The target was an archaeal protein containing a DUF1805 domain. Its binding site was a largely hydrophobic surface of strands, bordered by loops and a helix. The starting design was a helical minibinder of 75 residues. All structures and binding effects here were model predictions, not experimental findings.

Target sequence: MIQIENLSVEGEIYTGIKIDTKPAPIVLITGKKGFLMCGYLNMEAADKTGASAVSISGVNTFDDLLNKDVVKISAKARESGVKEGMKGREALRFL

Starting design: MEEFVREELEEFDSLDLNEEERQEEAQVIRRRVFQRLLDDYEEALEEGEDEEEAFERFLDRLFNAQIEMHRRFNA

A model of the two together, with the target as the first chain:
């Protein structure tokens, strides 16, 4: 099953996407030019394409993405100001 | 970029849509593209492909499609 939802985060609207795969779903939230994603994110591919992306591990829901720490950061996202230890919701404004 | 994704995005570009209509159509296209990719993955498993290999290919296709669609929808 694929869920696509509008999410309000700190007064801005984002798109959340969840794909029901096993053992854990694929979950991501799109920003302006980049996105937050679960640990399935291929960061090497993100860097090769110049994508502004971060990954957050151990997530099953959109709230998990927003409330847990960023663990990997693409080069473009780091240039924009994202740092390890930010919560997903904090990183979104840079993405 | 995969051909079917390119076809979806070219059709999207040809529409004369206001901003609200663009956002609605973008969601329709995302659902259609991701559903196709998920269906292909499930078909590969039914045909006996190794699950890890099929899933890695699915993730690669999904990631590439996401990047291309996101760039186009926010152009």
């Amino acid at each position: 099953m694929i869920q696509i939802e509008n999410l309000s985060v700190e007064g801005e609207i984002y798109t959340g996407i969840k794909i029901d795969t096993k053992p854990a779903p694929i979950v991501l939230i799109t920003g302006k030019k980049g996105f937050l994603m679960c640990g399935y994110l291929n960061m090497e591919a993100a860097d090769k394409t110049g994508a502004s992306a971060v990954s957050i591990s151990g997530v099953n829901t959109f709230d998990d993405l927003l409330n847990k720490d960023v663990v990997k950061i693409s080069a473009k996202a780091r240039e924009s100001g994202v740092k390890e230890g930010m919560k997903g919701r904090e990183a979104l404004r840079f993405l | 970029m995969e051909e079917f994704v390119r076809e979806e995005l070219e059709e999207f570009d040809s529409l004369d849509l206001n901003e609200e209509e663009r956002q609605e159509e973008a969601q329709v296209i995302r659902r259609r593209v991701f559903q196709r990719l998920l269906d292909d993955y499930e078909e590969a498993l039914e045909e006996g492909e190794d699950e890890e290999e099929a899933f890695e290919r699915f993730l690669d296709r999904l990631f590439n499609a996401q990047i291309e669609m996101h760039r186009r929808f926010n152009a």

## Variant 1

The first edit was glutamine 66 to phenylalanine in the binder's third helix, where Gln66 lay against target Leu28 and Phe35. This variant was predicted to bind better and became the best design so far. Phe66 kept those neighbors and reached target Ile17 and Thr30, so an aromatic ring probably filled this nonpolar patch better than an amide.

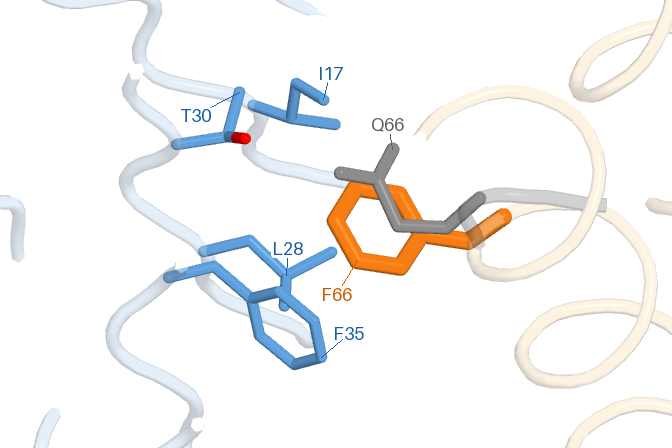
Glutamine 66 to phenylalanine, with the old side chain gray, the new one orange, and target Ile17, Leu28, Thr30 and Phe35 blue. Each close-up shows one of several predicted models, with close polar atoms joined by dashes; the description keeps to bonds found in a majority of the models.

## Variant 2

Next came phenylalanine 34 to lysine, in the second helix, with isoleucine 67 to leucine, in the third. Phe34 had covered target Ile17 and Ile19, while Ile67 touched target Thr49. The pair was predicted to weaken binding greatly and was dropped. No reliable bound arrangement emerged. Placing a charge against isoleucines was a plausible cause, though the edits were not separated.

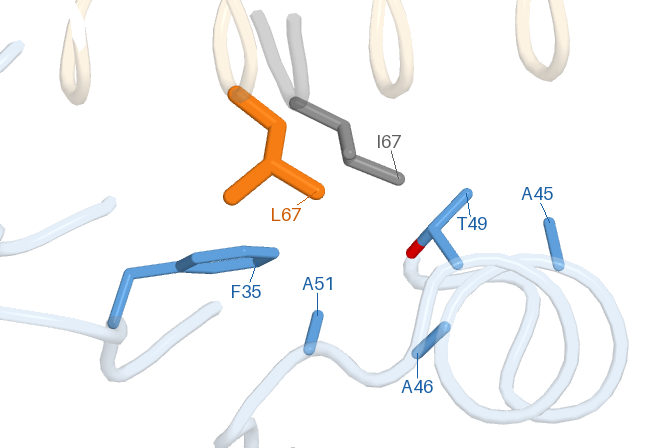
Isoleucine 67 to leucine, near target Phe35, Ala45, Ala46, Thr49 and Ala51.

## Variant 3

This variant combined serine 14 to arginine, in the first helix, with glutamine 23 to arginine, in the second. Neither original residue touched the target consistently. The edits were predicted to strengthen binding, and both were kept. Arg14 made no lasting contact and Arg23 only grazed target Asn6 and Ile13, but binder Glu19 gained a salt bridge to target Lys32. The benefit may have been indirect and could not be assigned to either arginine.

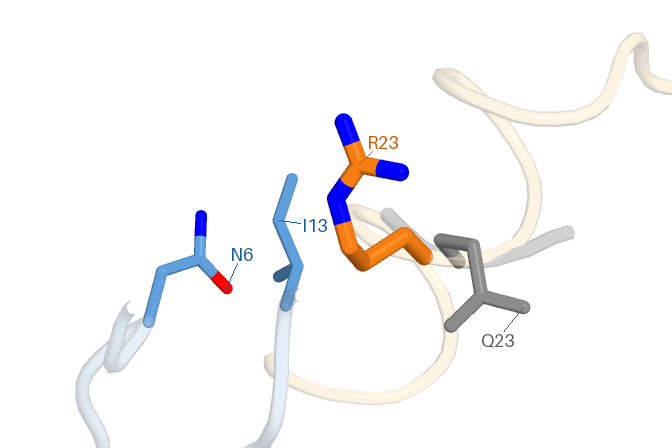
Glutamine 23 to arginine, beside target Asn6 and Ile13.

## Variant 4

Leucine 59 to lysine, in the third helix, accompanied phenylalanine 66 to glutamine. Leu59 had rested on target Ile26 and Tyr40, and Phe66 on target Ile17, Leu28, Thr30 and Phe35. The result was predicted to bind much worse and was discarded. Lys59 retained only Tyr40, and Gln66 only Phe35, suggesting that the polar replacements left hydrophobic surface poorly covered.

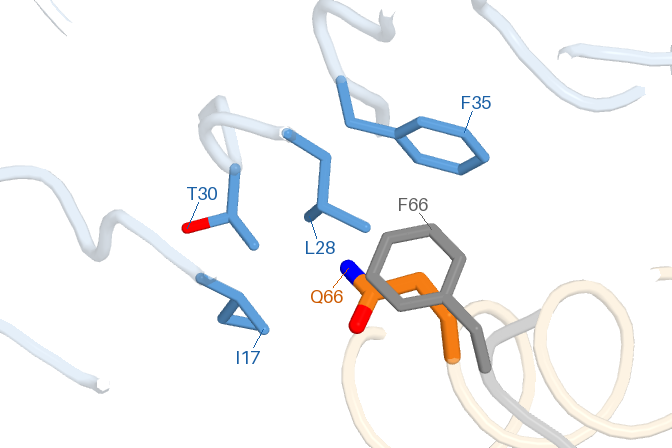
Phenylalanine 66 to glutamine, with target Ile17, Leu28, Thr30 and Phe35.

## Variant 5

The edits were isoleucine 67 to valine and asparagine 74 to histidine, near the binder's end. The old residues contacted target Thr49 and Lys32, respectively. Together the edits were predicted to weaken binding sharply, so neither stayed. Val67 touched target Phe35 instead of Thr49, His74 hardly met Lys32, and binder Glu19 lost its salt bridge. Either edit might have loosened this end of the interface.

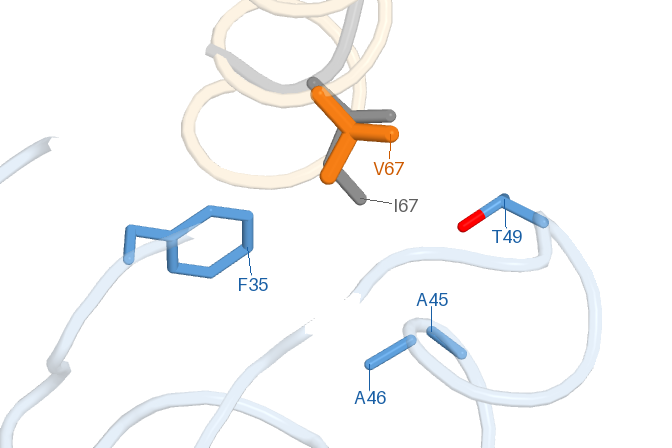
Isoleucine 67 to valine, near target Phe35, Ala45, Ala46 and Thr49.

## Variant 6

Phenylalanine 66 to leucine replaced the ring spanning target Ile17, Leu28, Thr30 and Phe35. The variant was predicted to bind worse, so Phe66 remained. Leu66 reached only Leu28 and Phe35. It was hydrophobic, but apparently too small for the patch.

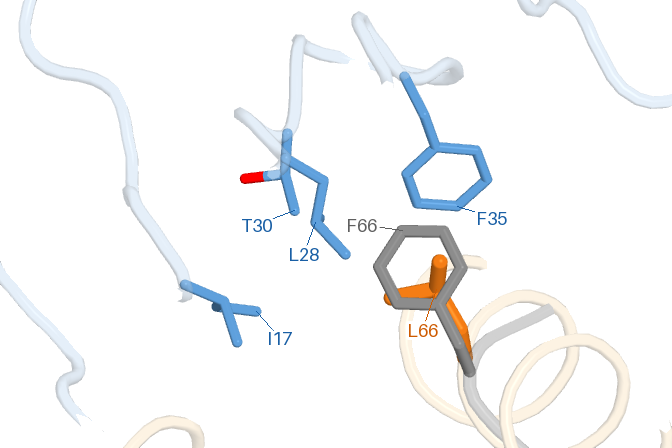
Phenylalanine 66 to leucine, facing target Ile17, Leu28, Thr30 and Phe35.

## Variant 7

Leucine 59 to methionine changed the residue lying on target Ile26 and Tyr40. This edit was predicted to weaken binding substantially and was not kept. Met59 preserved both contacts and added target Leu41, so the contacts did not explain the loss.

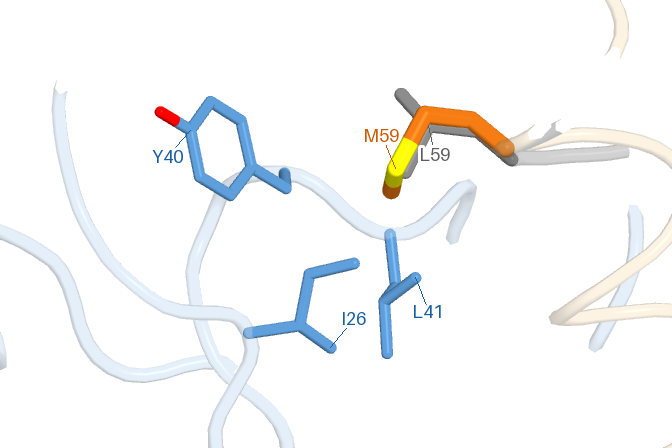
Leucine 59 to methionine, with target Ile26, Tyr40 and Leu41.

## Variant 8

Phenylalanine 66 to tyrosine added a hydroxyl to the ring against target Ile17, Leu28, Thr30 and Phe35. Predicted to bind far worse, the variant was set aside. Tyr66 hydrogen-bonded to Thr30 but lost Ile17, and binder Glu19 lost its salt bridge. The new bond may not have repaid the cost of crowding or burying a polar group.

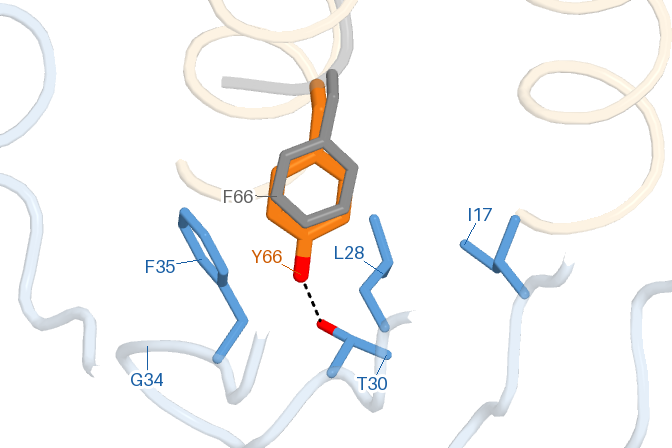
Phenylalanine 66 to tyrosine, among target Ile17, Leu28, Thr30, Gly34 and Phe35.

## Variant 9

Histidine 70 to leucine was paired with asparagine 74 to tryptophan, both in the third helix. His70 had hydrogen-bonded to target Thr30 and the Lys33 backbone and touched Gly34 and Phe35. Asn74 lay against target Lys32. The combination was predicted to bind worse and was dropped. Both new residues packed against the target's loop around Lys33, but leucine could not replace histidine's hydrogen bonds, which may have contributed.

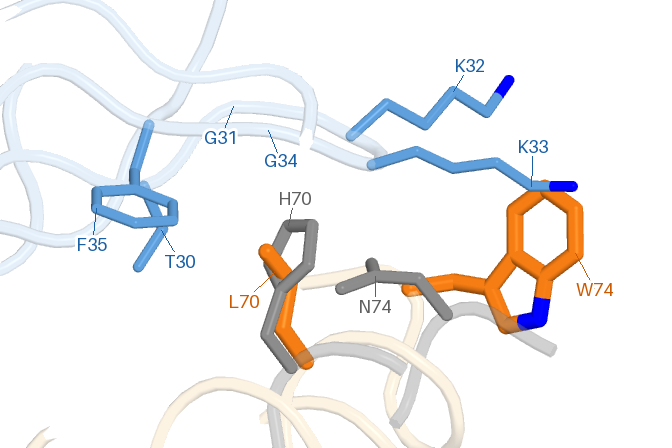
Histidine 70 to leucine and asparagine 74 to tryptophan, along target Thr30 through Phe35.

## Variant 10

Leucine 59 to methionine returned alongside isoleucine 67 to leucine. Leu59 had touched target Ile26 and Tyr40, and Ile67 target Thr49. The variant was predicted to bind about as well as the best design so far, which stayed in place. Met59 kept leucine's partners, while Leu67 spread across target Phe35, Ala45, Ala46 and Thr49. That broader packing probably offset the penalty of Met59 alone, and it cast suspicion on Lys34 in variant 2.

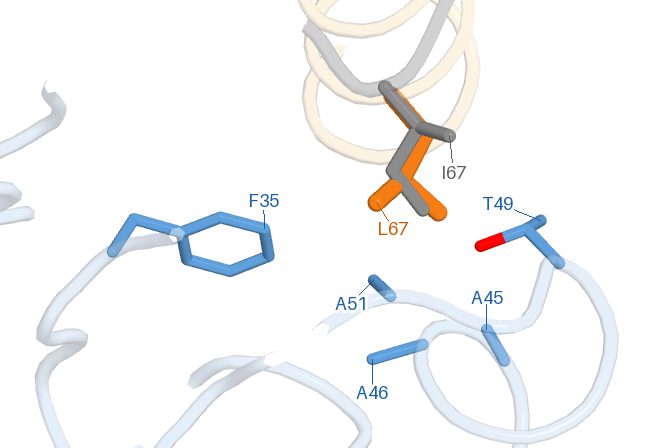
Isoleucine 67 to leucine, with target Phe35, Ala45, Ala46, Thr49 and Ala51.

## Variant 11

Here arginine 23 to valine joined phenylalanine 66 to tyrosine. Arg23 had brushed target Asn6 and Ile13, while Phe66 covered target Ile17, Leu28, Thr30 and Phe35. The pair was predicted to weaken binding severely and was abandoned. Val23 had no consistent partner. Tyr66 kept all of phenylalanine's neighbors, but binder Glu19 lost its salt bridge and binder His70 its bond to Thr30. Given variant 8, the hydroxyl was the likelier problem.

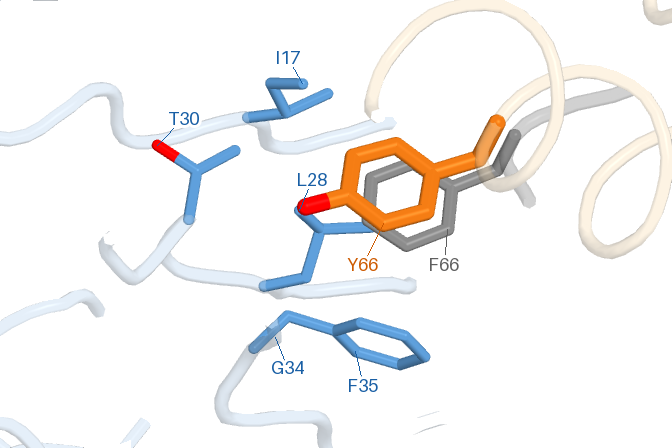
Phenylalanine 66 to tyrosine, beside target Ile17, Leu28, Thr30, Gly34 and Phe35.

## Variant 12

Arginine 30 to tyrosine altered a second-helix residue that only skimmed target Ile4, Thr15, Ile17 and Thr30. The edit was predicted to strengthen binding and was carried forward. Tyr30 settled on Ile17, which binder Phe66 released. Binder Arg23 now packed against target Ile13, and binder Gln27 hydrogen-bonded to Thr15. A ring probably suited these strands better than a flexible, charged chain.

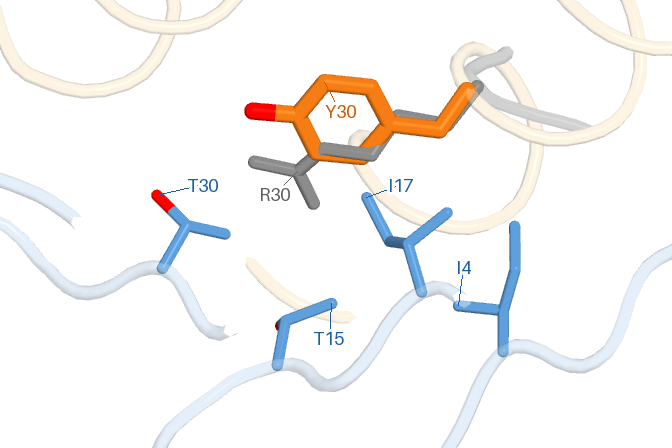
Arginine 30 to tyrosine, over target Ile4, Thr15, Ile17 and Thr30.

## Variant 13

Leucine 38 to phenylalanine enlarged a second-helix residue touching target Ile19. Predicted binding was essentially unchanged, and Leu38 stayed. Phe38 also touched just Ile19, so the extra bulk seemingly found nothing more to cover.

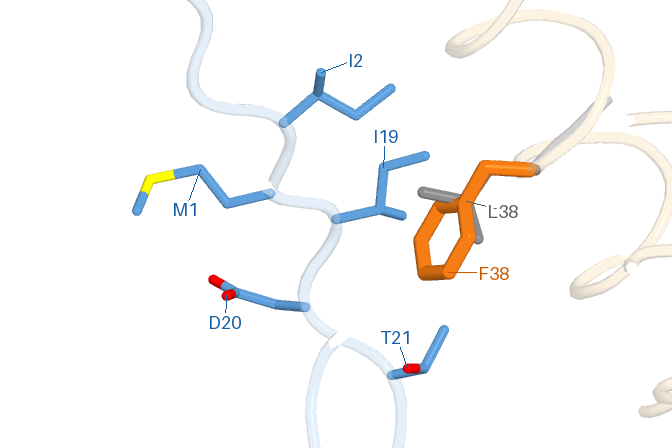
Leucine 38 to phenylalanine, near target Met1, Ile2, Ile19, Asp20 and Thr21.

## Variant 14

Phenylalanine 34 to tyrosine modified the ring on target Ile17 and Ile19. This variant was predicted to bind much worse and was not retained. Tyr34 kept Ile19 but traded Ile17 for target Ile2 and hydrogen-bonded to the target's Met1 backbone. Binder Glu19 lost its salt bridge, and binder Gln27 its bond to target Thr15. Accommodating the hydroxyl may have disturbed the second helix's fit.

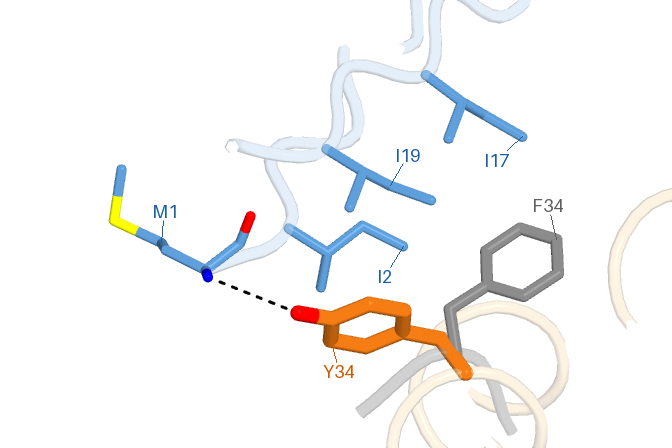
Phenylalanine 34 to tyrosine, with target Met1, Ile2, Ile17 and Ile19.

## Variant 15

Arginine 23 to leucine came with phenylalanine 63 to glutamine, in the third helix. Arg23 had contacted target Ile13, and Phe63 sat among target Phe35, Met37, Leu41, Asn42, Ala45 and Ala46. The pair was predicted to leave binding about the same and was not adopted. Leu23 grazed target Asn6 and Thr15, while Gln63 touched only Asn42, hydrogen-bonding to its backbone. That bond may have compensated, though the contacts did not fully explain tolerating so much lost packing.

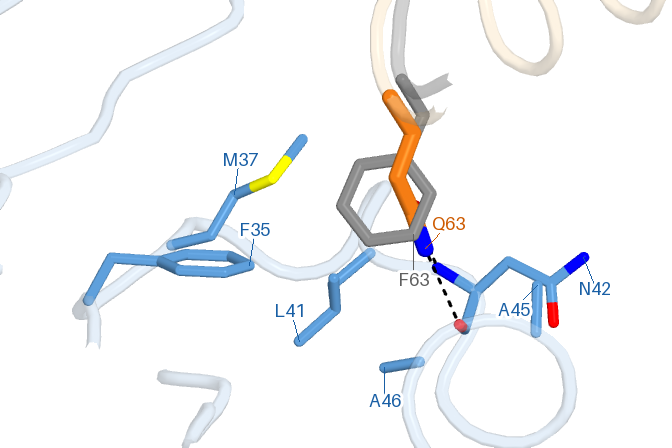
Phenylalanine 63 to glutamine, among target Phe35, Met37, Leu41, Asn42, Ala45 and Ala46.

## Variant 16

Asparagine 74 to valine replaced the residue beside target Lys32. The variant was predicted to bind similarly, so Asn74 remained. Val74 touched target Lys32 and Lys33, and binder His70 shifted its backbone hydrogen bond from target Gly31 to Lys33. The amide at this edge position appeared dispensable.

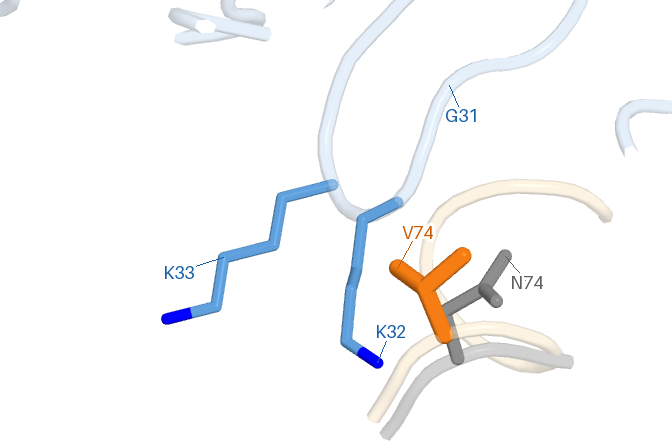
Asparagine 74 to valine, next to target Gly31, Lys32 and Lys33.

## The final design and the target's preferences

Variant 12 was the best overall, carrying Arg14, Arg23, Tyr30 and Phe66. It was predicted to bind far better than the starting design, with a confidently modelled interface.

Final design: MEEFVREELEEFDRLDLNEEERREEAQVIYRRVFQRLLDDYEEALEEGEDEEEAFERFLDRLFNAFIEMHRRFNA

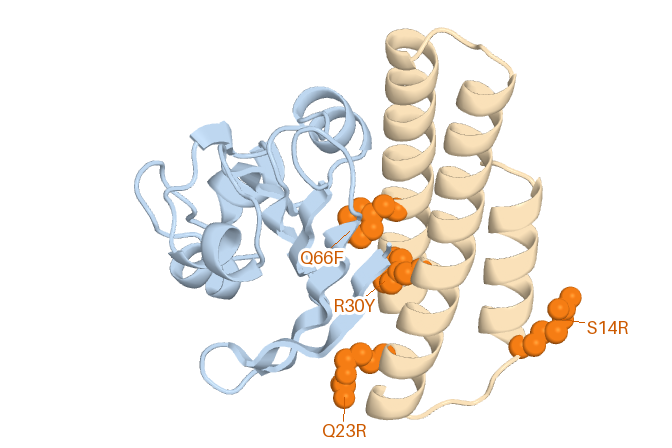
The final complex, with the target pale blue, the binder pale orange, and side chains that differ from the start as orange spheres.

The predictions favored aromatic packing across the target's strands: binder Tyr30 on target Ile17, binder Phe34 on target Ile17 and Ile19, and binder Phe66 on target Leu28, Thr30 and Phe35. They also favored binder Leu59 against target Ile26 and Tyr40, with isoleucine or possibly leucine at binder position 67. Binder positions 38, 63 and 74 appeared more forgiving, although 63 was changed only in a pair.

Around this core, the favored design kept polar contacts from binder Gln27 to target Asn6 and Thr15, binder His70 to target Thr30 and Gly31, and binder Glu19 to target Lys32. The predictions argued against tyrosine at binder positions 34 and 66, smaller residues at 66, methionine alone at 59, and probably lysine at 34 or 59. On this hydrophobic surface, they favored a close nonpolar fit over an added hydroxyl, even one that made a hydrogen bond.